# Mutations in a minibinder against a MoaD/ThiS family protein

The target was a MoaD/ThiS family protein from a Euryarchaeota archaeon.

Target sequence: MIHLTLLLYGPLQDQFGKKQMTMEIPENTTVLSLLAHLNLDPNLVKVAVNGQIVAKTLILVEESEIALLPPVSGG

Starting binder sequence: MSQERKRRRVAIMLRKLEEYKNSPAALEEIEDLLFEWYDEEPYFDPDMIELVLILLKFRTGRISIDEAMRRLKEVAQ

The predicted pose of the binder on its target:
Amino acid sequence: MIHLTLLLYGPLQDQFGKKQMTMEIPENTTVLSLLAHLNLDPNLVKVAVNGQIVAKTLILVEESEIALLPPVSGG
Amino acid sequence: MSQERKRRRVAIMLRKLEEYKNSPAALEEIEDLLFEWYDEEPYFDPDMIELVLILLKFRTGRISIDEAMRRLKEVAQ
């Protein structure tokens, strides 16, 4: 199991009720699988792993801080 | 984002990174500001995302504090 810290930007804060959460995932989980677990549309979010924007096919192999960056509705 | 807003946000982040050298709380304050500022910019604003990425790289040890400050200054140009 790998520990992740998720940073929840934009409307994700309201959706999950917090700015940050931790979770454990199996080794070799892809970013795409992570988003599916969270019930998030991969086409509507950018993902940064330790400050690097990554493809959804990236395999998560180490403990990481993950920023989830959805679009924000214009005010 | 507007150039004025971008310069102001960068100035705030640079000041708080300098404070971080003696006060660990300053980093959390930057994080709180980034969460707030992200909501103020529409549709994947590239400068706003770059501010978030710089802080995250610094916090996770991918870049030094000096490199983070250098990158922030580049965003403001």

All structures and binding changes described here were computed predictions, not laboratory measurements.

Design 1. R62->K changed a binder loop arginine that lay against target N50 and formed a salt bridge with target E62. The mutation was predicted to make the binder neither tighter nor looser than the starting sequence, which remained the parent sequence. K62 kept the N50 contact without the salt bridge, and binder Y43 gained packing against target V72. The bridge probably contributed little.

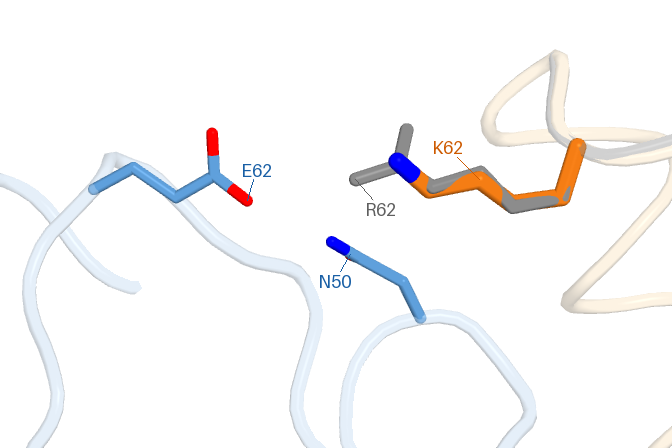
R62->K beside target N50 and E62, with the old side chain in gray, the new one in orange and target residues in blue. These views use one predicted model apiece and draw its polar contacts as dashes; only those that persist from model to model count as bonds in the text.

Design 2. Y38->L replaced a tyrosine in binder helix 2 that contacted target Y9, G10, L69 and V72 and hydrogen-bonded to the backbone of target P70. It hurt predicted binding badly. The variant could not be placed reliably on the target, so its contacts were unknown. Leucine presumably lacked the ring and hydroxyl needed to span this patch.

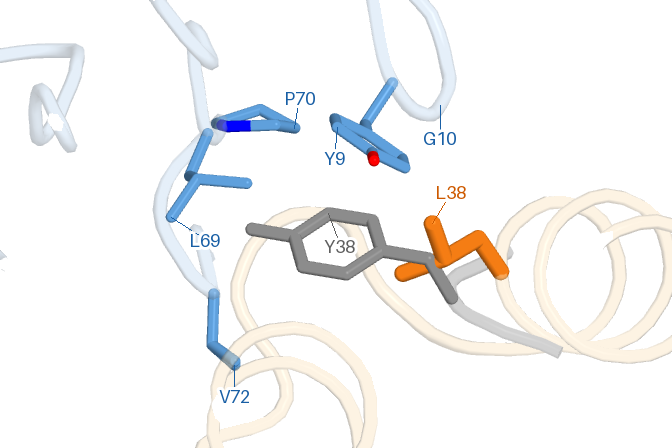
Y38->L with target Y9, G10, L69, P70 and V72.

Design 3. R62->P put proline in place of the loop arginine that met target N50 and E62. The variant and the parent sequence were predicted to bind about equally, and the parent was kept. P62 only grazed N50, and binder L56 lost its contacts with target N50 and E65. This again suggested that little depended on the E62 salt bridge.

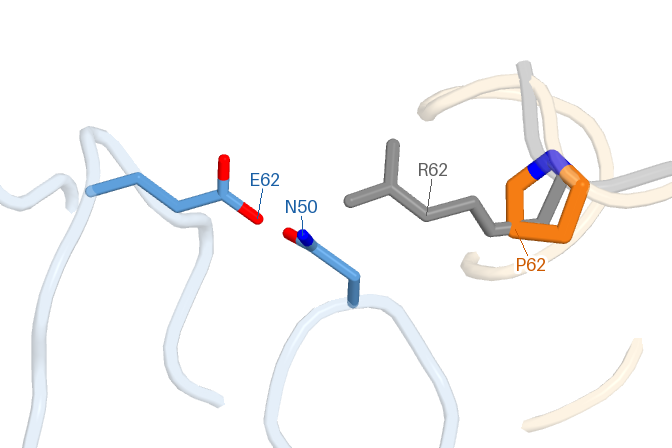
R62->P with target N50 and E62.

Design 4. L34->W enlarged a residue in binder helix 2 that only brushed target Y9. The modelled result was a much looser binder than the parent sequence. No dependable bound arrangement emerged to explain it, though tryptophan may have been too bulky for the space available.

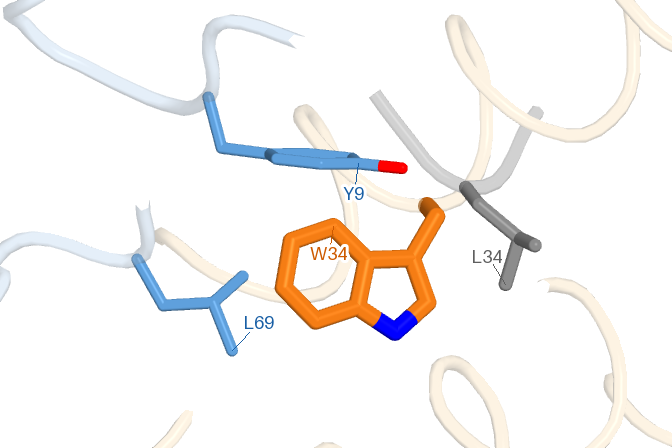
L34->W with target Y9 and L69.

Design 5. L53->Y altered a leucine in binder helix 3 that rested on target G51 and I53. Computed binding suffered heavily. The variant's position on the target was uncertain, but a longer, rigid ring with a polar tip plausibly fitted poorly where leucine had lain close to the target backbone.

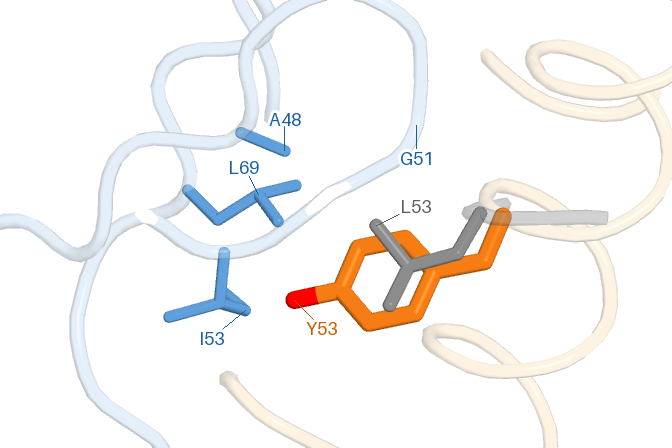
L53->Y with target A48, G51, I53 and L69.

Design 6. F35->V shortened a side chain in binder helix 2 that sat against target L7, Y9 and K19. Compared with the parent sequence, the variant was predicted to bind far more weakly. V35 retained only Y9, while binder P42 picked up target G74. Valine was probably too short to cover the surface that the phenyl ring had buried.

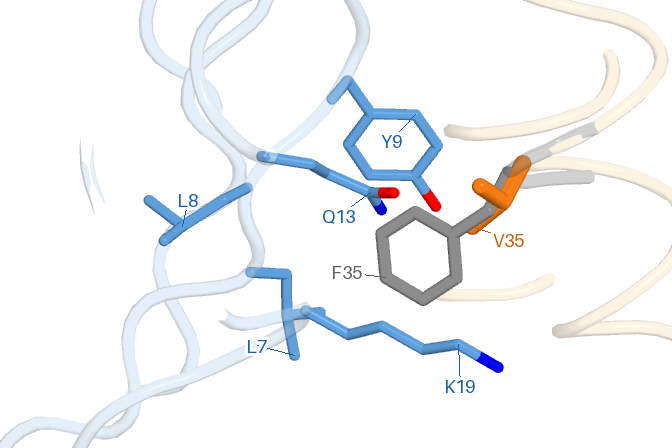
F35->V with target L7, L8, Y9, Q13 and K19.

Design 7. Y38->Q substituted a flexible amide for the tyrosine that reached from target Y9 and G10 to L69, P70 and V72. The binder was expected to be much looser as a result. Q38 contacted only Y9 and made no hydrogen bond to P70. Binder F44 gained target L69, and binder I49 lost target K46. Hydrogen-bonding capacity without the ring was apparently insufficient.

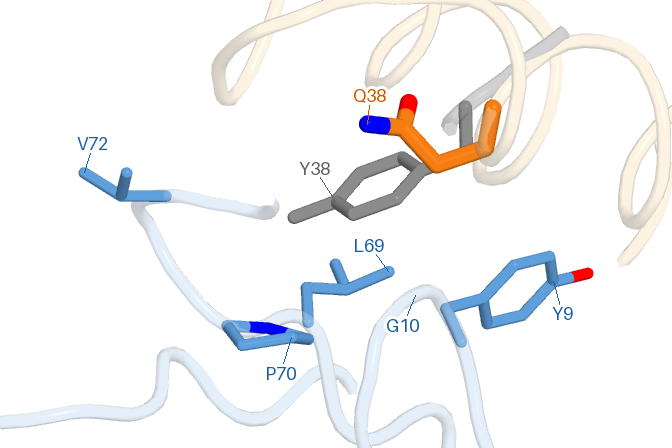
Y38->Q with target Y9, G10, L69, P70 and V72.

Design 8. F35->T placed a small polar residue where phenylalanine had met target L7, Y9 and K19. It sharply reduced predicted binding. T35 made only glancing contact with target Y9, Q13 and K19, and binder L56 came away from target N50 and E65. Like valine, threonine likely lacked reach, and both are beta-branched residues that tend to suit helices poorly.

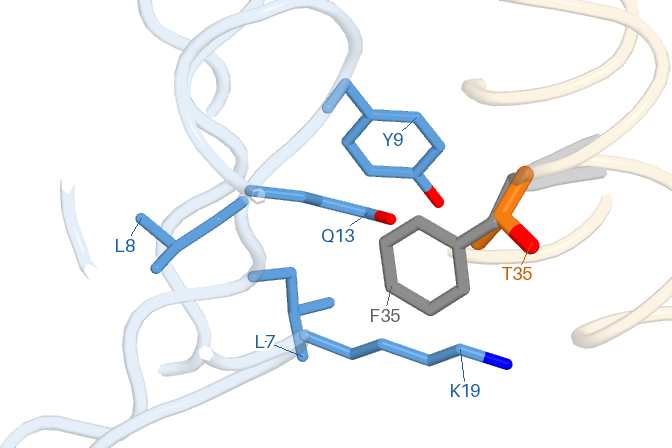
F35->T with target L7, L8, Y9, Q13 and K19.

Design 9. Y38->A removed the ring that touched target Y9, G10, L69 and V72, along with the hydroxyl bonded to target P70. The variant's computed binding was far weaker than that of the parent sequence. A38 scarcely reached Y9, and again binder F44 gained target L69 while binder I49 lost target K46. Together with leucine and glutamine, alanine pointed to a site that needed tyrosine's combination of size, flat surface and polar tip.

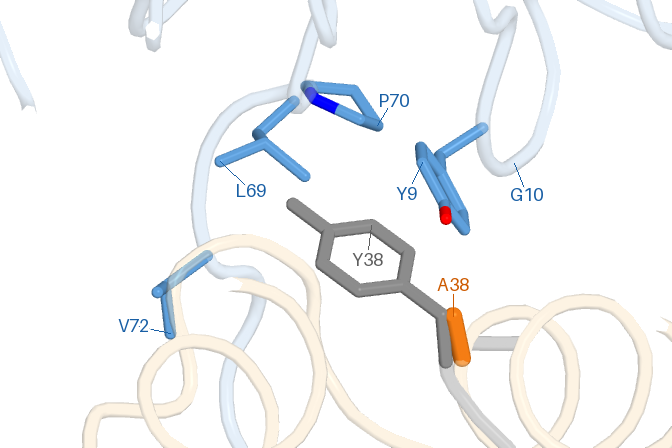
Y38->A with target Y9, G10, L69, P70 and V72.

Design 10. V52->D introduced a negative charge into binder helix 3, where valine had leaned on target Y9. The prediction was a far looser binder. No trustworthy complex was obtained, but burying a carboxylate against an aromatic surface would probably strip away its water without supplying a partner charge.

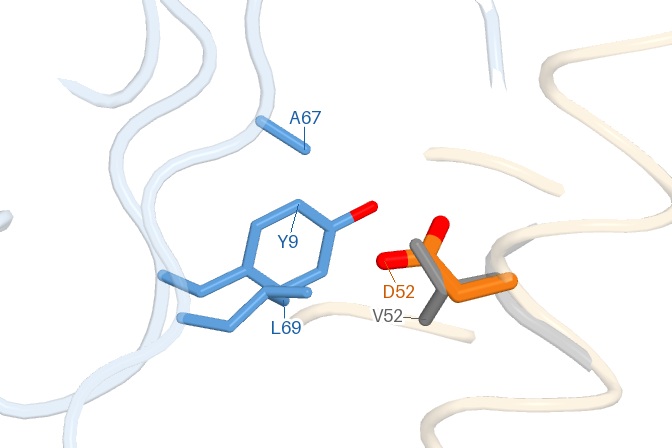
V52->D laid onto the parent's pose, with target Y9, A67 and L69.

Design 11. R59->K exchanged one basic residue for another in binder helix 3, at a salt bridge with target E65. It helped predicted binding, and this design became the parent sequence. K59 kept the bridge and also packed against E65, so lysine may have fitted the spacing better. Binder E31 now lay near E65 as well, bringing two negative charges together.

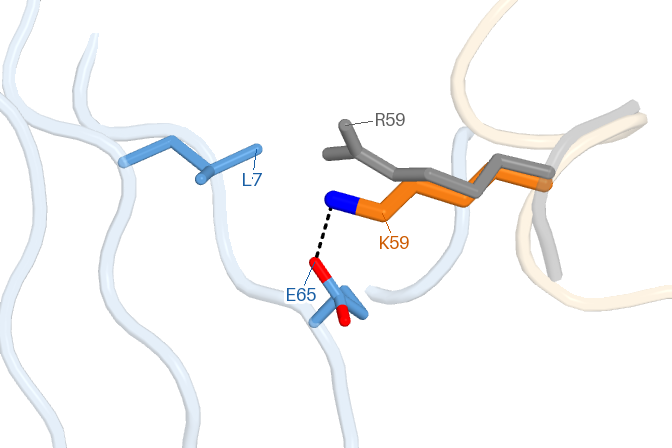
R59->K with target L7 and E65.

Design 12. E31->S removed the acidic group in binder helix 2 that sat close to target E65. The variant was predicted to bind more tightly than the parent sequence and replaced it, carrying both R59->K and E31->S forward. S31 had no persistent contact with the target, so the gain most likely came from relieving charge repulsion.

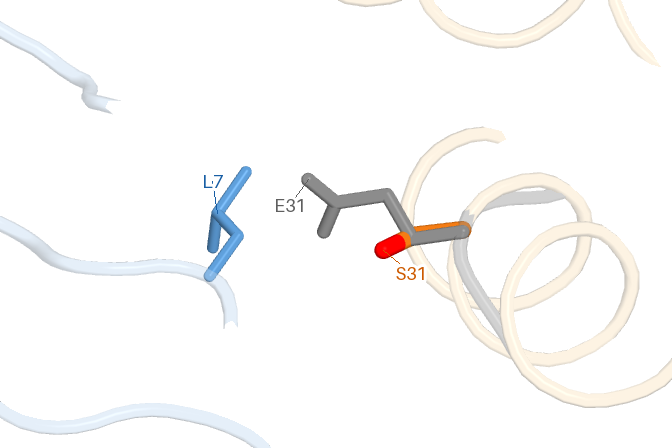
E31->S with target L7.

Design 13. F35->V was made in the updated parent sequence, where the phenylalanine contacted target L8 as well as L7, Y9 and K19. It made the modelled binder much looser. V35 once more held only Y9, suggesting that the mutations at binder positions 31 and 59 had not eased the dependence on this ring.

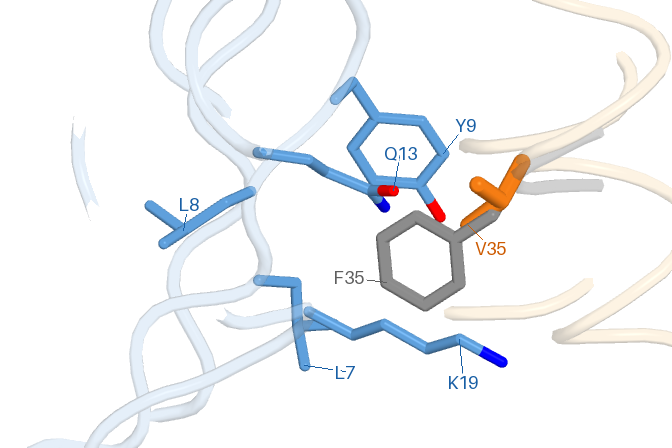
F35->V with target L7, L8, Y9, Q13 and K19.

Design 14. F44->D put an acid in the binder loop, where phenylalanine had nestled against target K46, P70 and P71. It hurt predicted binding. D44 formed a salt bridge with K46 and still touched P71. Binder Y43 gained target G10, P11 and S73 but lost its backbone hydrogen bond to target V72. Binder Y38 also lost V72, and binder I49 lost K46. The new charge pair seemingly could not repay the lost packing and backbone pairing.

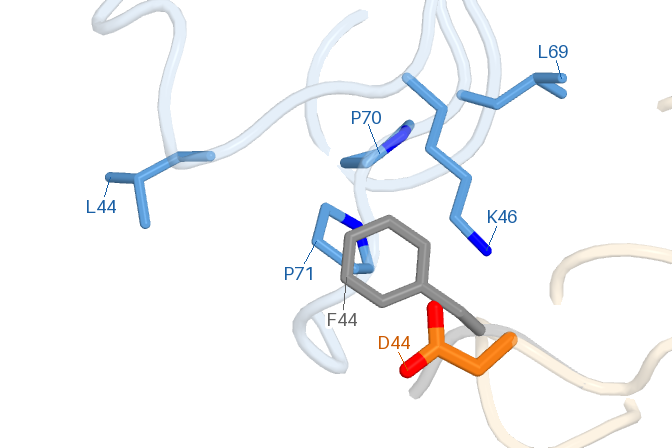
F44->D with target L44, K46, L69, P70 and P71.

Design 15. F35->Q traded the ring lying on target L7, L8, Y9 and K19 for a long polar side chain. The variant was expected to bind more weakly than the parent sequence. Q35 stayed against Y9 and hydrogen-bonded to the backbones of L8 and K19. Binder Y43 gained packing with target V72, while binder Y38 lost target G10. Glutamine's reach and hydrogen bonds may explain why it cost less than valine or threonine, though it did not match the ring.

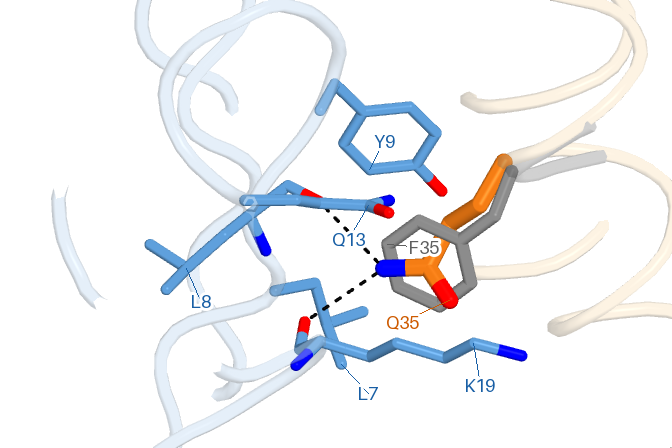
F35->Q with target L7, L8, Y9, Q13 and K19.

Design 16. Y43->G removed the side chain of a binder loop residue that touched target G74 and shared a backbone hydrogen bond with target V72. It was predicted to make the binder tighter than the parent sequence and was kept. G43 preserved the hydrogen bond, and binder P42 took over the contact with G74. Glycine's conformational freedom may have let the loop settle with less strain, although the contacts alone did not explain the gain.

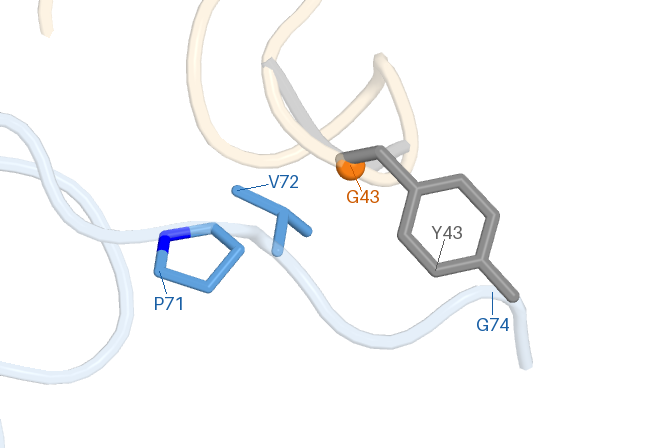
Y43->G with target P71, V72 and G74.

Design 16 was the best overall. It combined E31->S, Y43->G and R59->K, had a confidently modelled interface, and was predicted to bind far better than the starting binder.

Final binder sequence: MSQERKRRRVAIMLRKLEEYKNSPAALEEISDLLFEWYDEEPGFDPDMIELVLILLKFKTGRISIDEAMRRLKEVAQ

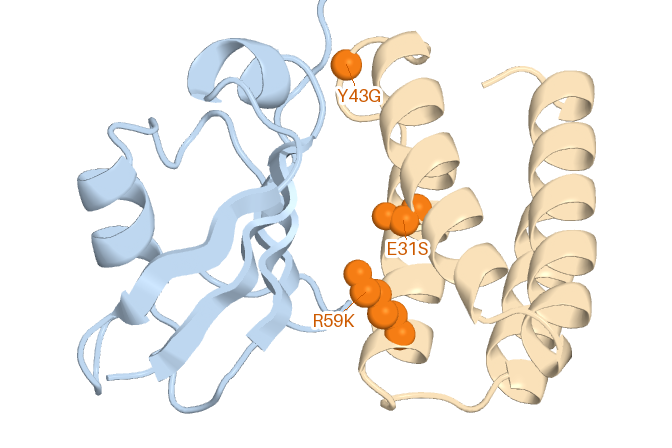
The whole final complex, with the target in pale blue, the binder in pale orange and the side chains that differ from the start as orange spheres.

The predictions favored a binder with an aromatic core: F35 over target L7, L8, Y9 and K19, Y38 reaching from target Y9 to the P70 backbone, and F44 against target K46, P70 and P71. Every smaller or more polar replacement tried at these positions weakened predicted binding, even when it added hydrogen bonds or a salt bridge. Around that core, aliphatic L34, V52 and L53 were preferred in the binder, although each was compared with only one alternative.

At the edges, the predictions favored lysine at binder position 59 to pair with target E65, a small neutral residue at binder position 31, and glycine at binder position 43 with its backbone bonded to target V72. Binder position 62 tolerated both lysine and proline. The choices to avoid in the binder were loss of the core rings, bulky aromatics at 34 or 53, and acidic side chains at 44, at 52 or near target E65.